Client: The target is a SUKH-4 family immunity protein from Streptomyces sp. ISL-12.

Target sequence: MRRAGLGSDEVELLSERGLPEDVHRMFVRNADRELELAESPATGPLVFLGDFEDGVNSYYLSKTDGSVWMKKGYADEQSSFIRVNTSLNSLQRILYIWELFVCSGVHEEDDLYDSLVERTVAAAEDADPEVFEDEEGWWPRVFEEVELGVLAPE

Starting binder: SLFELFKFLLEILIALIEKLKESDDDDDDDVEDIEEEIFEVFDTAIEVLELYLDYVEENYNEQ

Predicted starting complex, target first:
Amino acid sequence: MRRAGLGSDEVELLSERGLPEDVHRMFVRNADRELELAESPATGPLVFLGDFEDGVNSYYLSKTDGSVWMKKGYADEQSSFIRVNTSLNSLQRILYIWELFVCSGVHEEDDLYDSLVERTVAAAEDADPEVFEDEEGWWPRVFEEVELGVLAPE
Amino acid sequence: SLFELFKFLLEILIALIEKLKESDDDDDDDVEDIEEEIFEVFDTAIEVLELYLDYVEENYNEQ
């Protein structure tokens, strides 16, 4: 098998860590692209993890240091990757924190919405503080859309 | 298991949010009490989730 370029241990890691199949548009697995490889001079070799929302943007795992990157679908391939998380573990934590928030049933019209969003963001930041340092980073911008109700639970 | 505890806390959270939506705003003390329970359950669910994910990580590394 040469599709992914990964050893059997790396395939088991991705399967065994239990990345969710679909986390309410935040992360969606894509079986057709499972373990698909990408590469960029800025990031080095990457392996596909899943899609954000409709798949215009996609999550990748760095084979070099285990960090997680977003490929932005409309940008140049050389300039289209931004860091999402320092590790797969911290991505997994943020995805399940998001699942808790969405499954709670809170609506953007509820008085509690802003308070629960604040707690969700605080927990996500605790999971990977480094990637929240830049307000122009991936998660800070995603959670800004959540705060504004643009990316809210249905 | 930790994941079952997490799911149980989520069910409590859902029930509390429904209870809050059914409350009249003519008793602010009851509303504040329900809101405090919601925050406590939410924070506890986060803690349980973090323990579960630590367990998952440890078991994977021990394979």

Consultant: All structures and effects on binding discussed here are computed predictions, not measurements.

Client: What does F42V, in the binder's second helix, do?

Consultant: It brings a large predicted loss. The binder's Phe42 rests against the target's Leu100, Leu116 and Arg119, and with valine the binder can no longer be placed reliably. The short, branched side chain probably cannot fill the space the ring occupies. The starting sequence remains the working design.

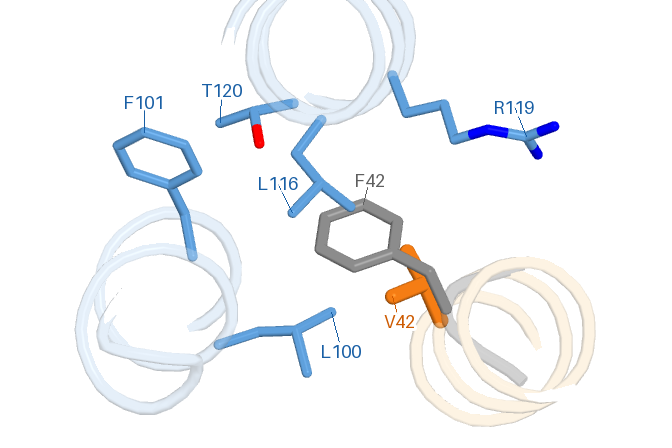
F42V near target Leu100, Leu116 and Arg119, with the old side chain gray, the new one orange and target residues blue. Throughout, dashed lines are the polar contacts of just the one model drawn; the discussion ignores those that don't recur across predictions.

Client: How about L20I, in the first helix?

Consultant: That is predicted to be neutral. Leucine and isoleucine both touch the target's Leu112, and with the same size and nonpolar character they seem interchangeable here. The working design keeps Leu20.

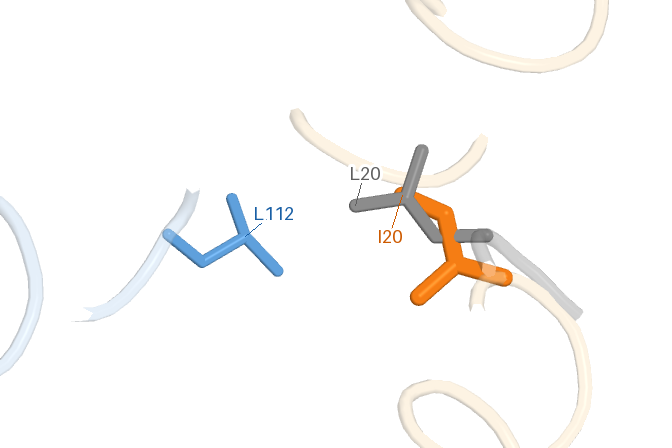
L20I beside target Leu112.

Client: And Q63R, at the binder's C-terminus?

Consultant: The prediction hardly moves. Gln63 hydrogen-bonds to the target's Glu16, whereas arginine lies against target Asp9 and forms a salt bridge with Glu12. One polar contact replaces another, apparently an even trade, so Gln63 stays.

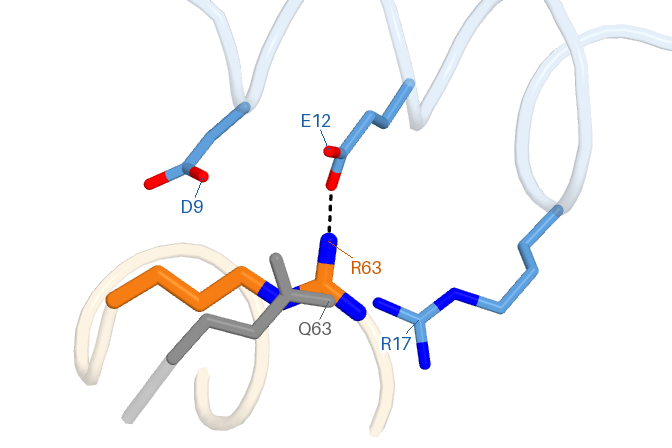
Q63R near target Asp9, Glu12 and Arg17, with the old binder superimposed on the new pose.

Client: What happens with A45M/E50Y, both in the second helix?

Consultant: The pair is predicted to be deleterious. Met45 touches the target's Leu100, as alanine does. Glu50 only grazes target Arg93, while Tyr50 reaches the target's Ile97 and hydrogen-bonds to its Ala123 backbone. The binder's Phe42 also picks up target Phe101, but binder Ile46 loses the target's Ile97 and Leu100. The added bulk may disturb existing packing, though I can't blame either mutation alone. Neither is kept.

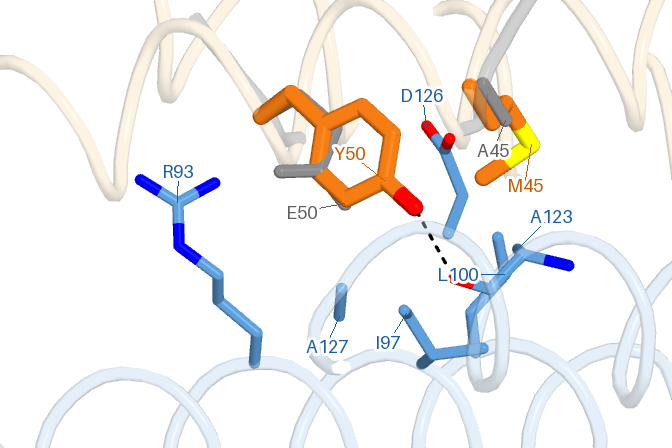
A45M/E50Y among target Arg93, Ile97, Leu100 and Ala123.

Client: How does the F42D candidate fare?

Consultant: The predicted loss is large. The ring's contacts with target Leu100, Leu116 and Arg119 give way to no dependable binding arrangement at all. Aspartate could in principle pair with the arginine, but it is short, and burying a charge between leucines is probably costly. Phe42 stays.

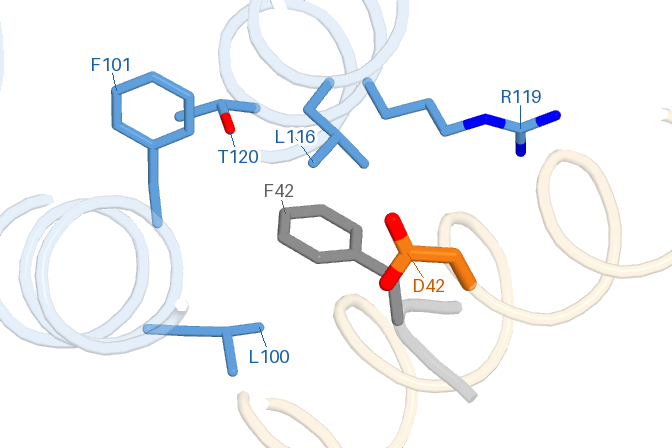
F42D overlaid on the earlier design's pose, near target Leu100, Leu116 and Arg119.

Client: What about I38P/Y60W, in the second helix?

Consultant: It is predicted to be strongly deleterious and is dropped. In the working design, Ile38 touches target Leu112, while Tyr60 lies against the target's Glu12, Leu13 and Glu16 and hydrogen-bonds to its Asp9 backbone. The candidate's placement is too uncertain to read new contacts from. Proline lacks the backbone hydrogen a helix relies on, making it a plausible cause, but the tryptophan's effect isn't separated from it.

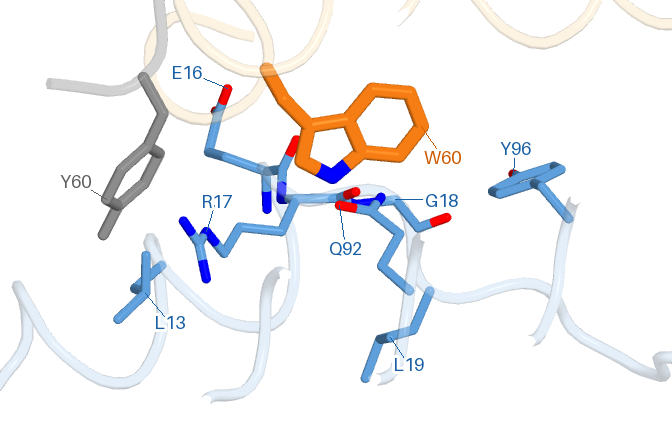
Y60W overlaid on the earlier design's pose, near target Leu13, Glu16 and Arg17.

Client: And the neighbouring mutations I38Q/F39L?

Consultant: Together they give a large predicted loss. Position 38 still touches target Leu112, and position 39 still meets target Leu112, Ser115, Leu116 and Arg119, but the binder shifts. Its Leu13 and Ile17 leave the target's Ser104, and its Leu20 leaves Leu112. New contacts from binder Phe3 to target Pro20 and Glu99, and from binder Lys7 to Glu99, evidently don't compensate. Reduced hydrophobic bulk may let the helices settle differently. The working design is unchanged.

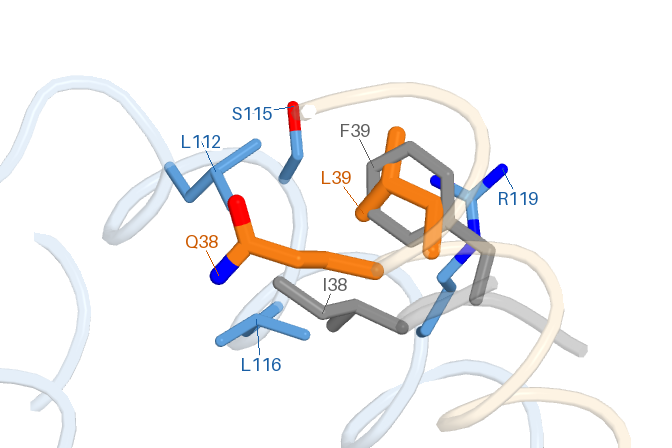
I38Q/F39L beside target Leu112, Ser115, Leu116 and Arg119.

Client: What comes of L49Y/E57T, further along that helix?

Consultant: A large predicted loss, so neither carries forward. Leu49 sits against the target's Tyr96 and Ile97; tyrosine keeps Tyr96 but exchanges Ile97 for Arg93. Position 57 is only marginally in contact either way, and binder Tyr60 loses target Leu13. A bulkier, more polar ring may fit poorly at 49, but these modest changes don't fully explain so large an effect.

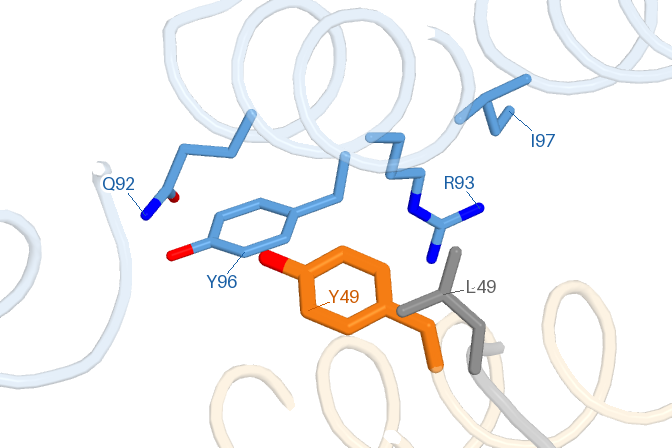
L49Y with target Gln92, Arg93, Tyr96 and Ile97.

Client: What does I17F do in the first helix?

Consultant: It gives a predicted gain. Ile17 touches only the target's Ser104, whereas phenylalanine also reaches Gly105 and Val106 in the adjoining loop and Leu112 and Leu116 in the following helix. Elsewhere, binder Phe42 gains target Phe101 and binder Leu20 loses target Leu112. The ring probably fills a largely nonpolar recess that isoleucine cannot reach into. I17F enters the working design.

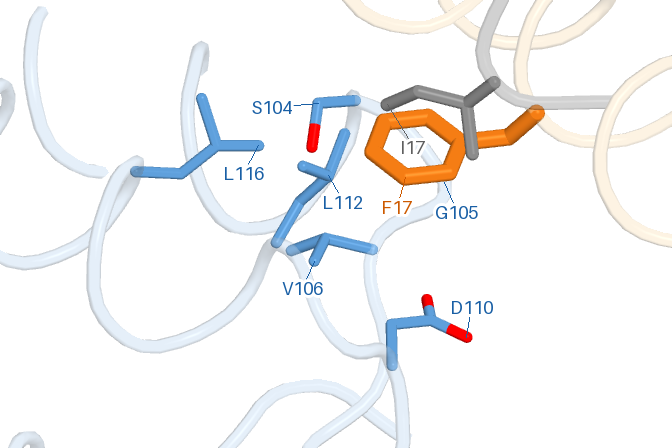
I17F among target Ser104, Gly105, Val106, Leu112 and Leu116.

Client: On that background, how about F6Y?

Consultant: No real change is predicted. Either ring touches the target's Leu100, and the hydroxyl finds no new partner. Binder Phe3 loses target Tyr96 and binder Leu10 loses target Leu100, at little apparent cost. Phe6 is retained.

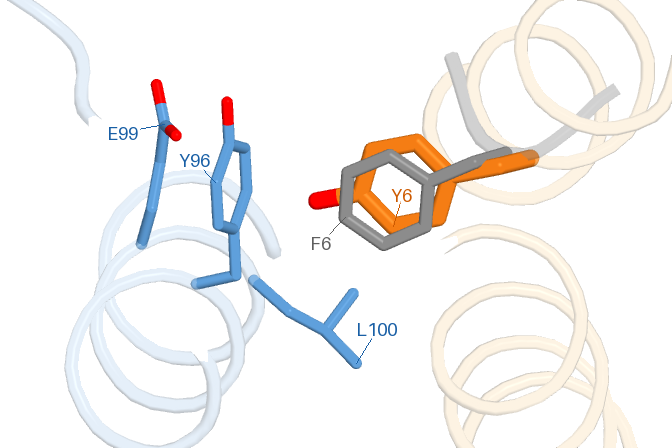
F6Y near target Tyr96, Glu99 and Leu100.

Client: And K21Y/L53S, one mutation in each helix?

Consultant: This candidate is predicted to be beneficial. In the working design, Lys21 only brushes the target loop at Gly105, His107 and Asp110. Tyrosine lies against His107 and Asp110, hydrogen-bonding to the His107 backbone and to Asp110. Ser53 keeps leucine's contact with target Arg93, gives up Tyr96, and hydrogen-bonds through its own backbone to target Asn89.

Elsewhere, binder Phe6 gains target Tyr96, and the target's Glu99 gains a salt bridge from binder Lys7 and contact with binder Leu10. The binder's Asp54 and Glu57 lose their salt bridges to Arg93, and Glu57 draws away from Asn89. A ring with a polar tip plausibly suits the loop, but the credit belongs to the pair, and both join the working design.

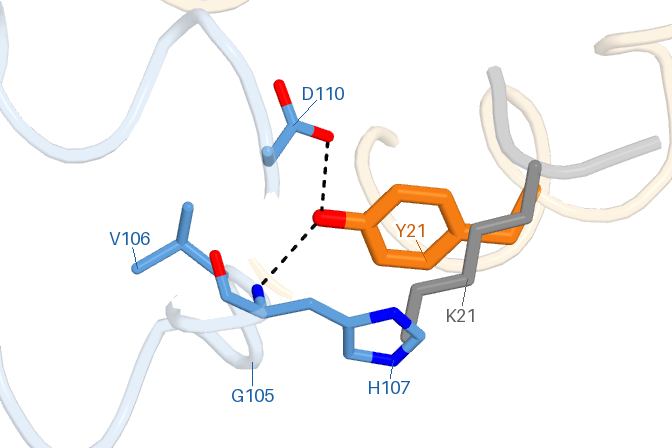
K21Y beside target Gly105, Val106, His107 and Asp110.

Client: What is the result for F3L/F42L?

Consultant: A predicted loss, and both phenylalanines stay. Leu3 preserves the contact with target Tyr96. Leu42 still meets the target's Leu100 and Arg119 but no longer Leu116. The binder's Ile46 also loses target Ile97 and Leu100, and its Lys7 loses the salt bridge to Glu99. This fits a need for a large ring at 42, as valine and aspartate suggest, although F3L may contribute.

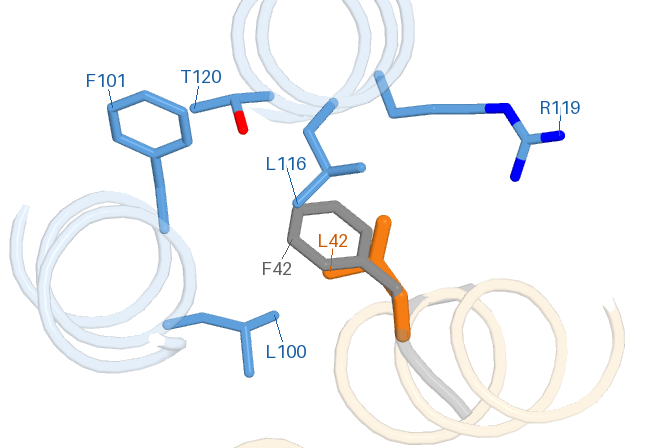
F42L near target Leu100, Leu116 and Arg119.

Client: How about E62L, near the end of the second helix?

Consultant: It comes out neutral in the prediction. Neither side chain makes a lasting contact with the target, which probably explains the indifference, even though binder Tyr60 loses target Leu13. Glu62 remains.

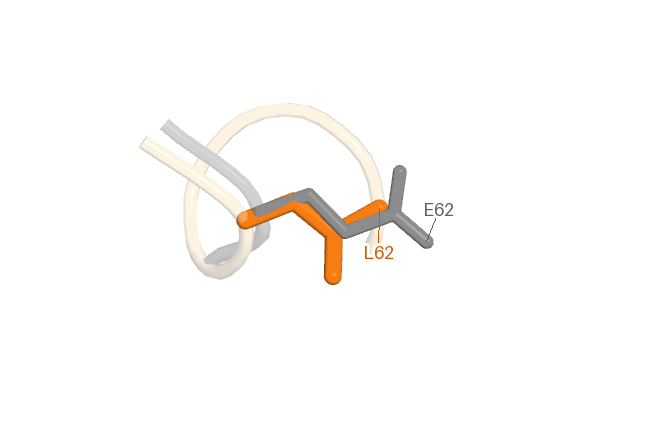
E62L, with no target residue close enough to be drawn.

Client: What does F39E do?

Consultant: It is predicted to be neutral. Phe39 lies across the target's Leu112, Ser115, Leu116 and Arg119. Glutamate loses Leu116 but still touches Leu112 and Arg119, adding a hydrogen bond to Ser115 and a salt bridge to Arg119. These may offset the lost packing and a new close approach between like charges, binder Glu35 and target Asp110. The working design keeps Phe39.

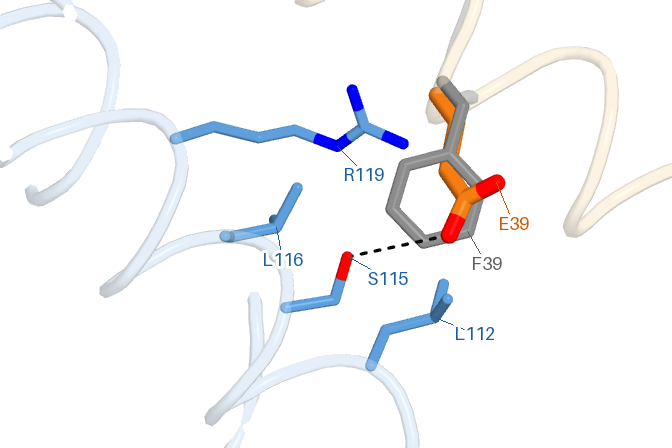
F39E with target Leu112, Ser115, Leu116 and Arg119.

Client: And the charge reversal E50K?

Consultant: Predicted binding stays about level. Both side chains touch the target's Arg93, and lysine turns a like-charge encounter with target Asp126 into a salt bridge. That sounds favorable, but it also puts a positive charge near Arg93, which may cancel the benefit. The mutation isn't adopted.

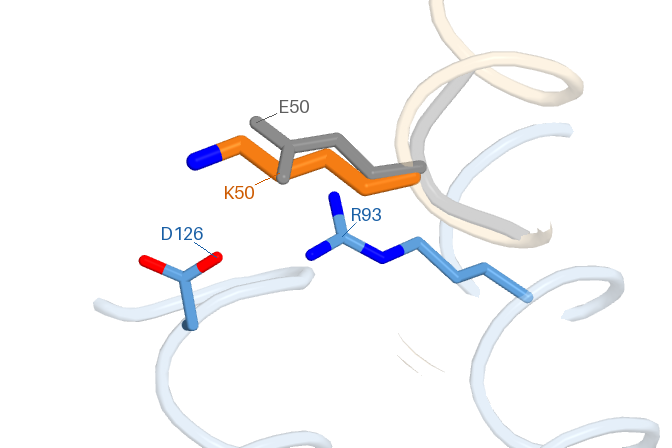
E50K with target Arg93 and Asp126.

Client: What about the same reversal further along, E57K?

Consultant: There is neither a predicted gain nor a loss. Glutamate and lysine both merely skim the target's Asn89, so the charge seems to have little to act on. Glu57 stays.

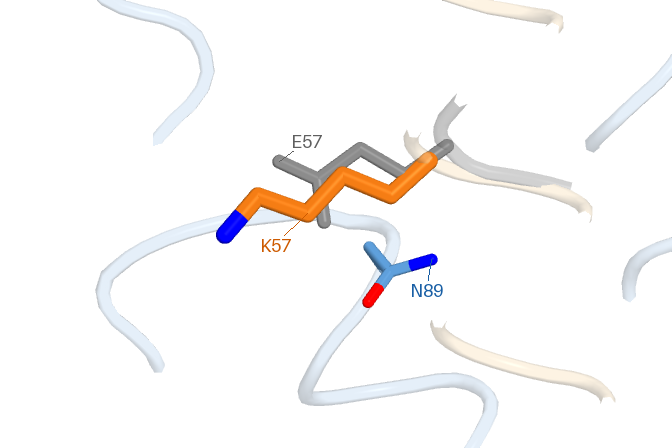
E57K near target Asn89.

Client: How does F3R fare, near the binder's N-terminus?

Consultant: Its predicted effect is negligible. Phe3 rests against the target's Tyr96, and arginine hydrogen-bonds to that residue instead, while binder Tyr60 loses target Leu13. Either way of engaging Tyr96 appears to serve, and the working design keeps Phe3.

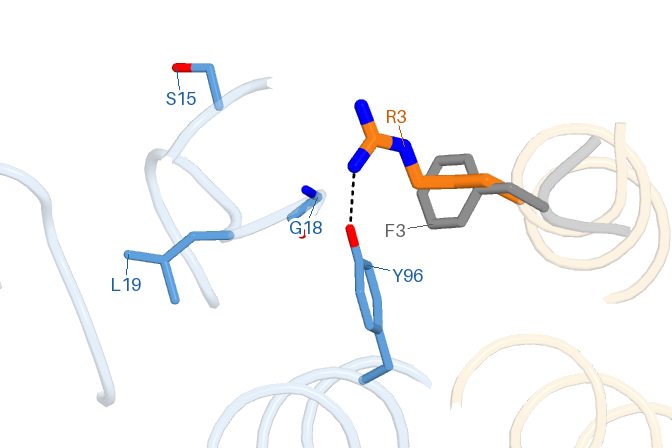
F3R near target Ser15, Gly18, Leu19 and Tyr96.

Client: Which design is best overall?

Consultant: The one carrying I17F/K21Y/L53S, which shows a large predicted gain over the start and a confidently modelled interface.

Its sequence: SLFELFKFLLEILIALFEKLYESDDDDDDDVEDIEEEIFEVFDTAIEVLELYSDYVEENYNEQ

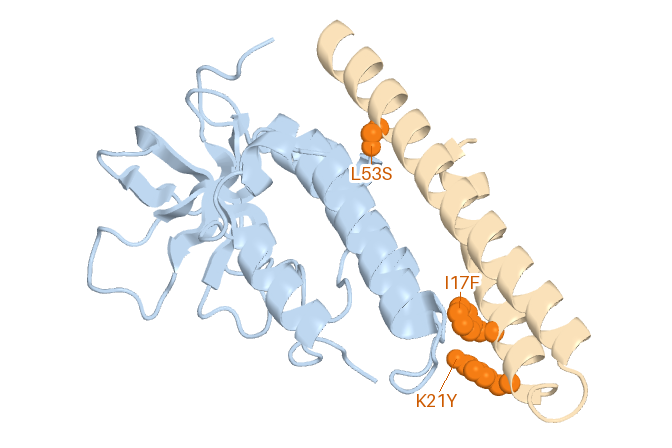
The whole final complex, with the target pale blue, the binder pale orange and the side chains changed by I17F/K21Y/L53S as orange spheres.

Client: So what does this target want from a binder?

Consultant: The predictions favor two helices covering the target's nonpolar surface around Ile97, Leu100, Leu112 and Leu116. On the binder, that means a large aromatic side chain at 42, supported by aliphatic Ile38, Ile46 and Leu49, and another ring at 17 reaching between the target's Val106 and Leu116. They also favor tyrosine at 21, hydrogen-bonding to the target's His107 and Asp110, in combination with serine at 53.

There is more freedom elsewhere on the binder. Positions 3 and 39 accept charged residues that find polar partners, 6 and 20 accept conservative swaps, and the charge changes at 50, 57, 62 and 63 make little difference. A new salt bridge alone doesn't ensure a predicted gain.

The predictions argue against shrinking or charging binder position 42. They also disfavor the combinations that put proline or glutamine at 38, tyrosine at 49, or extra bulk at 45 and 50, though those mutations are only seen in pairs.